The target is a glyoxalase from Mycobacteriales.

Target sequence: MSSVFFADIPETEPIWKNAVGDSALEIRHVGTYVELRFPDAITIDRRSTGARHAVWYSCLGALDHARVVQFDKDALRIVADSGS

Starting minibinder sequence: SMVLALAMKLLGVIIQAAEEKGVAEAAEDDLDSLMQKAIDVAQLARSNPKKAKRILKEIGEEIKEVVKKYGLSKKDEKEFMKIVKQVGKVIDAN

Predicted complex (target, then binder):
Amino acid sequence: MSSVFFADIPETEPIWKNAVGDSALEIRHVGTYVELRFPDAITIDRRSTGARHAVWYSCLGALDHARVVQFDKDALRIVADSGS
Amino acid sequence: SMVLALAMKLLGVIIQAAEEKGVAEAAEDDLDSLMQKAIDVAQLARSNPKKAKRILKEIGEEIKEVVKKYGLSKKDEKEFMKIVKQVGKVIDAN
């Protein structure tokens, strides 16, 4: 199981609410973060979020057993990675 | 990871400066380039710190080009380069 964390503020809500996984996503509020839990991969289409540039490019807080494979003007795509 | 957090902070301050100057849309390709390199640094920091440090040097050079290209301030450039230095220190500490 893998996780991605976003700051728990109103500006990031459209970002993590627009996340699409191959399987059902679990959303948890952990301290000052929103944690999305996923087994394999998630994708967030930037244009679907309506986020302004400063929010989009700075939204990523932390990763757990995950690796970013795309983060650009079009999408944020994160895949499971057992790491090390 | 600390490197990822610093990398995101770096991109955030650069993009904020670009937005204040009204050039964020024009700079999208340059920002994507910087973002990809910042992500590469964060993901290589433990496994290949030498390569991560080389990419970090490229980030520093690209920042200076972006500052010049879009007319960002010297004060902002100093702030950006301070964070680049912090990233390097965290990589060295691992």

All structures and effects described here come from computational prediction rather than measurement, and real binding may differ.

The first variant carries D32K, and its predicted binding is greatly diminished. In the starting design, D32 on the binder's second helix forms a salt bridge with target K73, hydrogen bonds to Y57 and the K73 backbone, and rests against D72. With lysine there, the binder cannot be placed on the target with confidence. A positive charge facing target K73 probably turns attraction into repulsion.

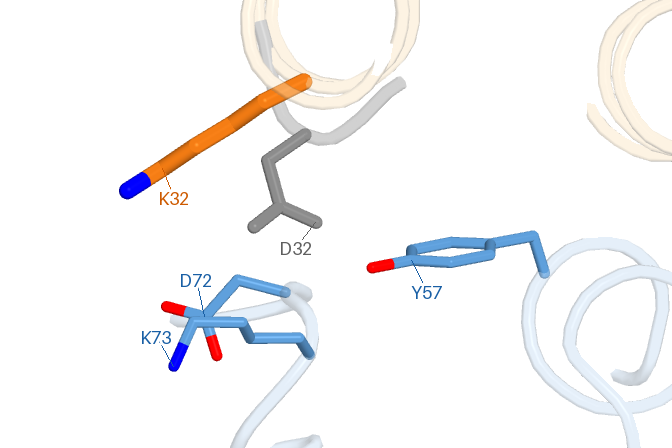
Binder substitution D32K beside target Y57, D72 and K73, with the old side chain in gray, the new one in orange and target residues in blue. In every panel, a dashed line is a polar contact in that particular model; a bond that most other predictions lack is treated as absent in the text.

Compared with the starting design, which remains the current lead, E19V produces looser predicted binding. E19, on the binder's first helix, pairs with target R52, lies against A54 and hydrogen bonds to the A54 backbone. Valine makes no lasting contact with the target, presumably because it is short and can form neither polar interaction.

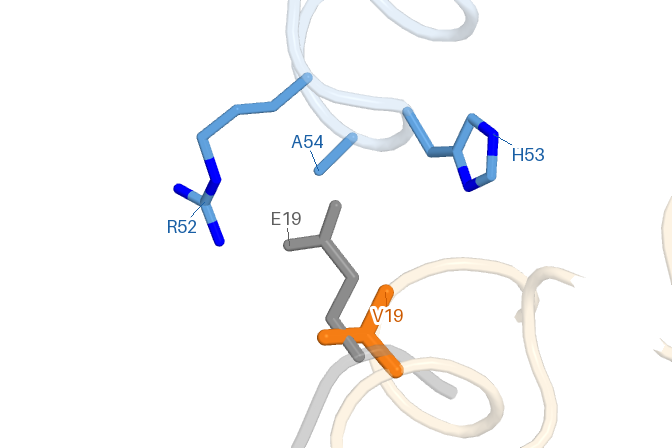
E19V with target R52, H53 and A54.

With M8Y, the binder is predicted to hold the target more loosely. M8, also on the first helix, makes a hydrophobic contact with target L60, whereas the tyrosine variant has no reliably modelled binding arrangement. A rigid aromatic ring may fit poorly in a space that accepts a slender, flexible chain.

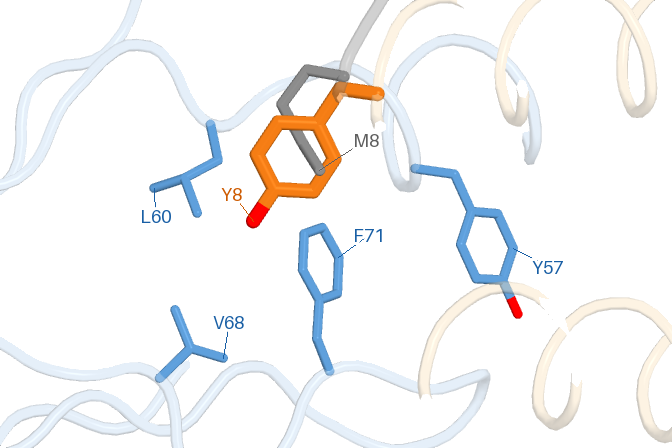
M8Y with target Y57, L60, V68 and F71.

I39F counts as a loss for predicted binding. I39, on the binder's second helix, sits against target V68 and F71. Phenylalanine keeps these partners and also reaches target L60, but binder L4 loses its own contact with L60, and binder Q43 its hydrogen bond to the V68 backbone. The larger side chain seems to gain its contact at the expense of the surrounding fit.

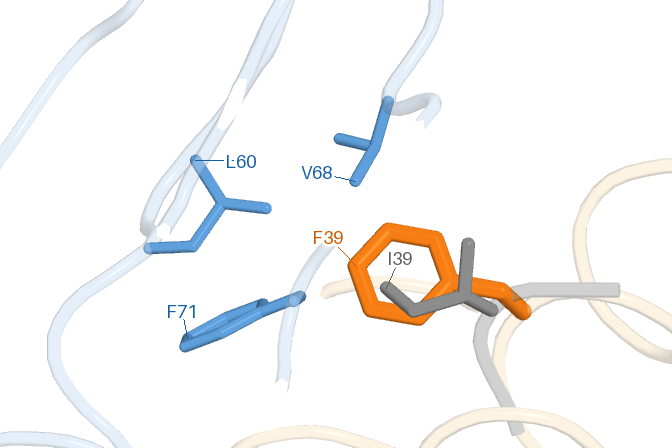
I39F with target L60, V68 and F71.

D32N is expected to lower affinity for the target. Asparagine has nearly the shape of aspartate and can still form hydrogen bonds, but it cannot reproduce the salt bridge to target K73, and the modelled complex becomes uncertain. Taken with the larger loss from lysine, this suggests that the negative charge itself matters at binder position 32.

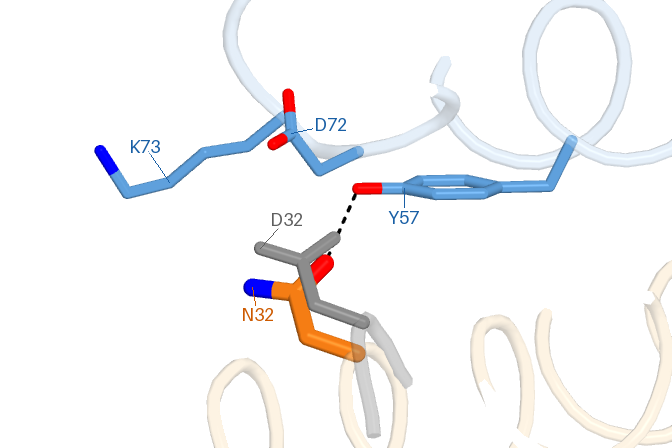
D32N with target Y57, D72 and K73.

In the M35Q variant, predicted binding is greatly enhanced. M35, on the binder's second helix, lies against the aromatic rings of target Y57 and F71. Glutamine retains that packing and adds a hydrogen bond to the Y57 backbone, while binder M8 gains a contact with target S58. The amide plausibly satisfies a backbone polar group while filling much the same space as methionine. This variant becomes the current lead.

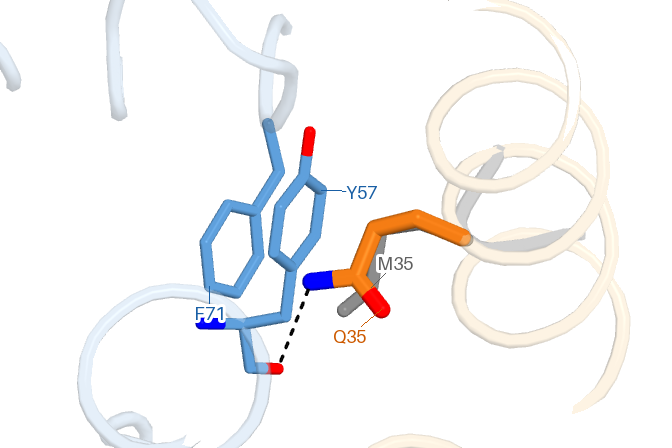
M35Q with target Y57 and F71.

Relative to the new lead, E19Y produces much looser binding in the prediction. Here the binder's glutamate forms a salt bridge with target R52 and hydrogen bonds to the backbone of H53 and A54. The tyrosine variant yields no dependable placement. As with valine, the likely cause is the removal of a carboxylate able to engage arginine and backbone together.

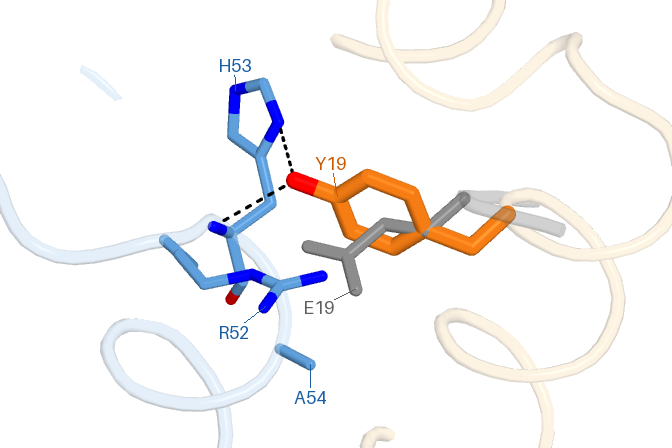
E19Y in the M35Q background, with target R52, H53 and A54.

When I39F is made in the lead containing Q35, the binder is predicted to hold the target far more loosely. Isoleucine still rests on target V68 and F71 in this lead, but the position of the phenylalanine variant on the target is now unresolved. Losses in both backgrounds suggest that this hydrophobic patch has little room for a ring.

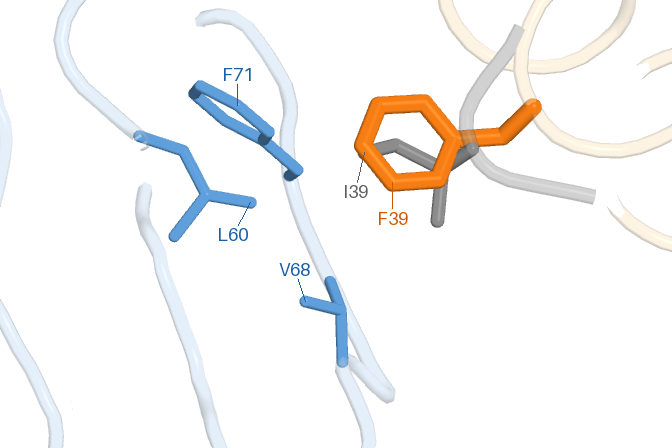
I39F in the M35Q background, with target L60, V68 and F71.

L11M represents a gain in predicted binding. Leucine at this position on the binder's first helix only grazes target Y57, and methionine does the same, so the contacts do not explain the improvement. The substitution is carried forward, and the current lead becomes L11M/M35Q.

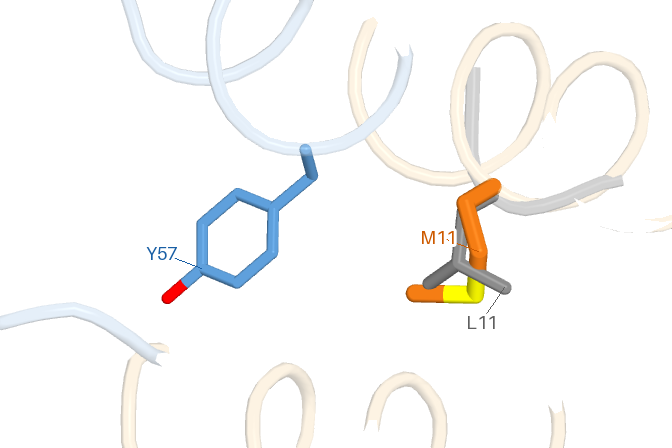
L11M with target Y57.

Introduced into this lead, E19Y is expected to lower affinity sharply. Tyrosine hydrogen bonds to target R52, but gives up the glutamate's salt bridge and its bonds to the backbone of target H53 and A54. Elsewhere, binder Q16 loses a hydrogen bond to target R52, binder A24 its contact with target H53, and binder E28 its salt bridge with target R46. E19 thus appears to help seat this whole end of the interface.

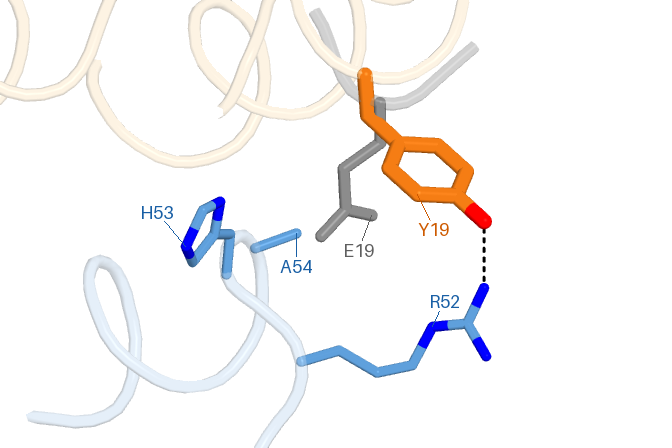
E19Y in the L11M/M35Q background, with target R52, H53 and A54.

The M8E variant shows greatly diminished binding in the prediction. Like methionine, glutamate lies against target S58 and L60, and it adds hydrogen bonds to the backbone of C59 and L60, although the bond between binder Q16 and target R52 disappears. One interpretation is that partly burying a charge beside a leucine costs more than the new hydrogen bonds return.

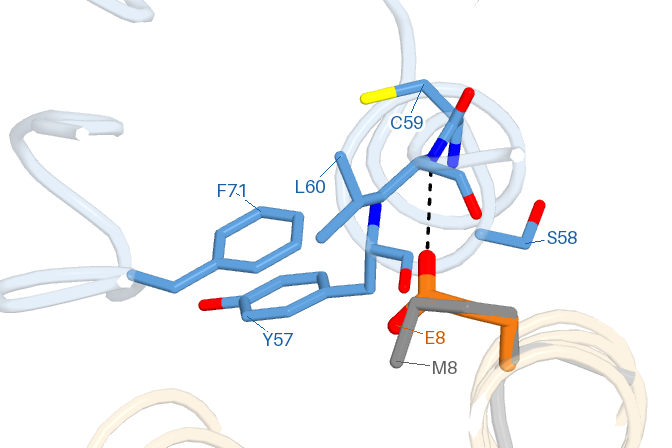
M8E with target Y57, S58, C59, L60 and F71.

Set against the current lead, Q35I gives much looser predicted binding. Isoleucine still contacts target Y57 and F71 but cannot hydrogen bond to the Y57 backbone, and binder Q16 again loses its bond to target R52. New packing, of binder M8 against target F71 and binder L31 against target Y57, apparently fails to compensate in this background.

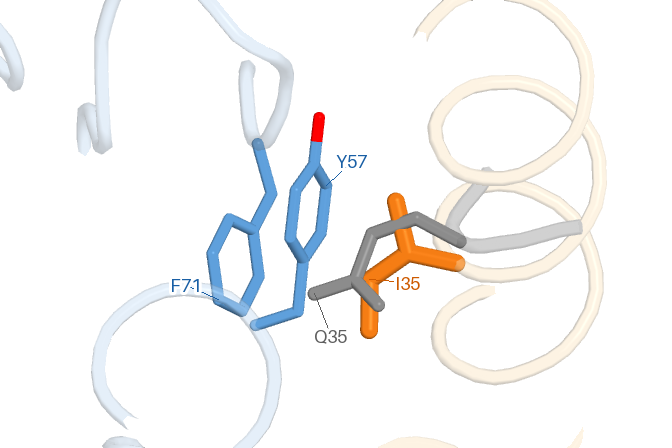
Q35I with target Y57 and F71.

With Q35M, which restores the starting residue, the binder is modelled as holding the target far more loosely. Contact with target Y57 and F71 persists, while the hydrogen bond to the Y57 backbone is lost, as is that between binder Q16 and target R52. The result mirrors the earlier gain and shows that the predicted preference for glutamine over methionine holds with M11 present.

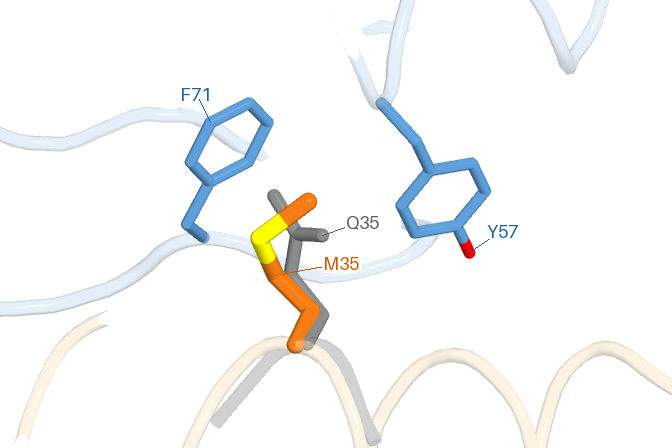
Q35M with target Y57 and F71.

I15A emerges as a gain for predicted binding. I15, on the binder's first helix, contacts target H53, A54 and Y57, and the much smaller alanine keeps the same partners. Binder M11, Q16 and E19 now pack against target Y57, A54 and H53, respectively, although binder Q43 loses its packing against target V68. Removing bulk may let the first helix settle closer to the target. The current lead becomes L11M/I15A/M35Q.

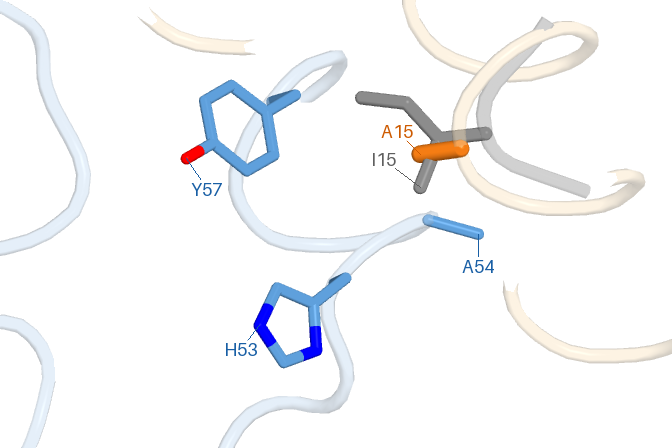
I15A with target H53, A54 and Y57.

Q35V is expected to leave the affinity of this lead essentially intact. Valine contacts target Y57 and F71 without the hydrogen bond to the Y57 backbone. Binder M8 gains a contact with target F71 and binder Q36 bonds to the F71 backbone, while binder Q16 parts from target A54. The gains may offset the losses, so the glutamine's hydrogen bond seems replaceable, at least with a small residue here and A15 present. The lead keeps Q35.

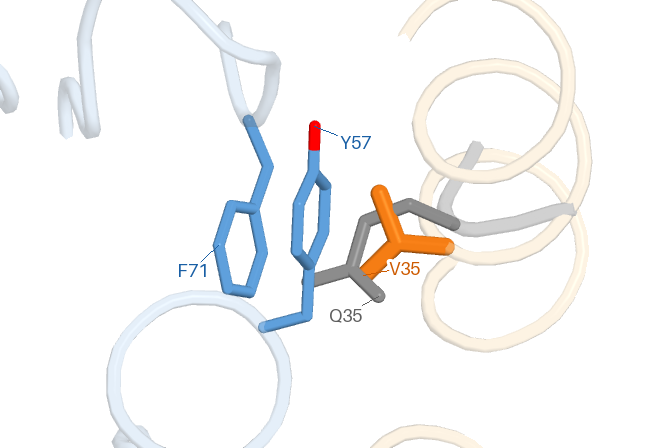
Q35V with target Y57 and F71.

The Q35F variant is computed to bind much more weakly than the current lead. Phenylalanine also contacts target Y57 and F71 and lacks the backbone hydrogen bond, but unlike valine it brings no compensating contacts elsewhere. Its ring may also be too bulky to sit well against the target's aromatic side chains.

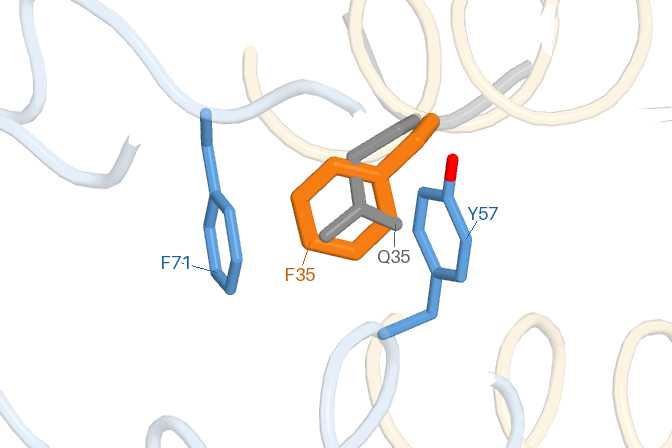
Q35F with target Y57 and F71.

In the M8Q variant, predicted binding is preserved. Glutamine retains the methionine's contacts with target S58 and L60 and adds hydrogen bonds to the backbone of Y57, C59 and L60. These may just repay the cost of removing an amide from water. The contrast with the similarly shaped glutamate supports the inference that charge is the liability in M8E, although the backgrounds differ. M8 stays in the lead.

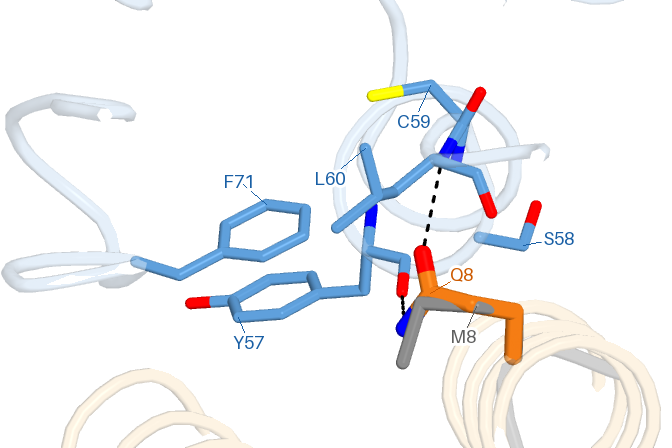
M8Q with target Y57, S58, C59, L60 and F71.

Compared with the current lead, L4M produces about equivalent predicted binding. L4, near the start of the binder's first helix, touches target L60 and A62. Methionine keeps only the L60 contact, while binder Q43 gains one with target R67. This edge of the interface appears to accept either hydrophobic residue, and the substitution is not carried forward.

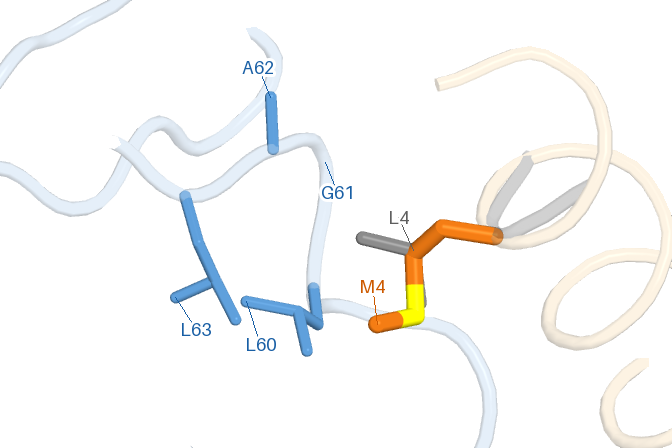
L4M with target L60, G61, A62 and L63.

The best design overall is L11M/I15A/M35Q, which has a confidently modelled interface and is predicted to bind far better than the starting design.

Final minibinder sequence: SMVLALAMKLMGVIAQAAEEKGVAEAAEDDLDSLQQKAIDVAQLARSNPKKAKRILKEIGEEIKEVVKKYGLSKKDEKEFMKIVKQVGKVIDAN

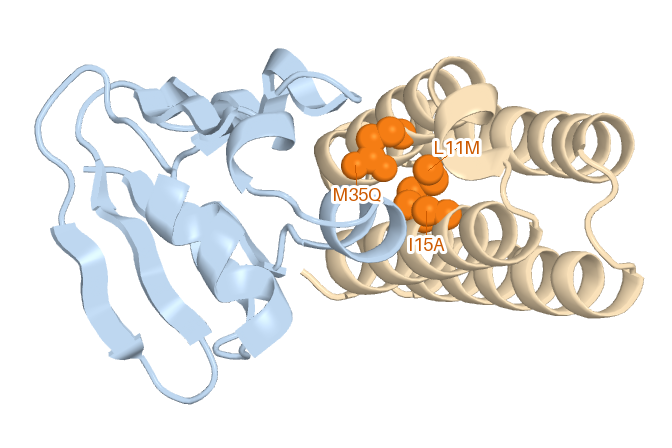
The final complex, with the target in pale blue, the binder in pale orange and the side chains changed by L11M/I15A/M35Q as orange spheres.

Against this target, the predictions favor a binder whose acidic side chains meet the target's basic residues. Binder E19 engages target R52 and the backbone of H53 and A54, while binder D32 engages target K73 and Y57. Every replacement tried at either position lowers predicted affinity, including the conservative D32N. Binder E28 and D29 add salt bridges to target R46 and K73, respectively, although neither is varied here.

Around target Y57, the predictions favor close fit over bulk. Alanine is preferred to isoleucine at binder position 15, and methionine to leucine at position 11. Position 35 is well served by glutamine, which combines packing against target Y57 and F71 with a backbone hydrogen bond; valine does about as well in the one background examined. Along target L60, A62, V68 and F71, the favored binder residues are isoleucine at position 39, a flexible, uncharged methionine or glutamine at position 8, and leucine or methionine at position 4.

The changes to avoid, on the same predicted evidence, are loss of the carboxylate at binder position 19 or 32, glutamate at position 8, methionine or isoleucine at position 35, and aromatic rings at positions 8, 19, 35 and 39.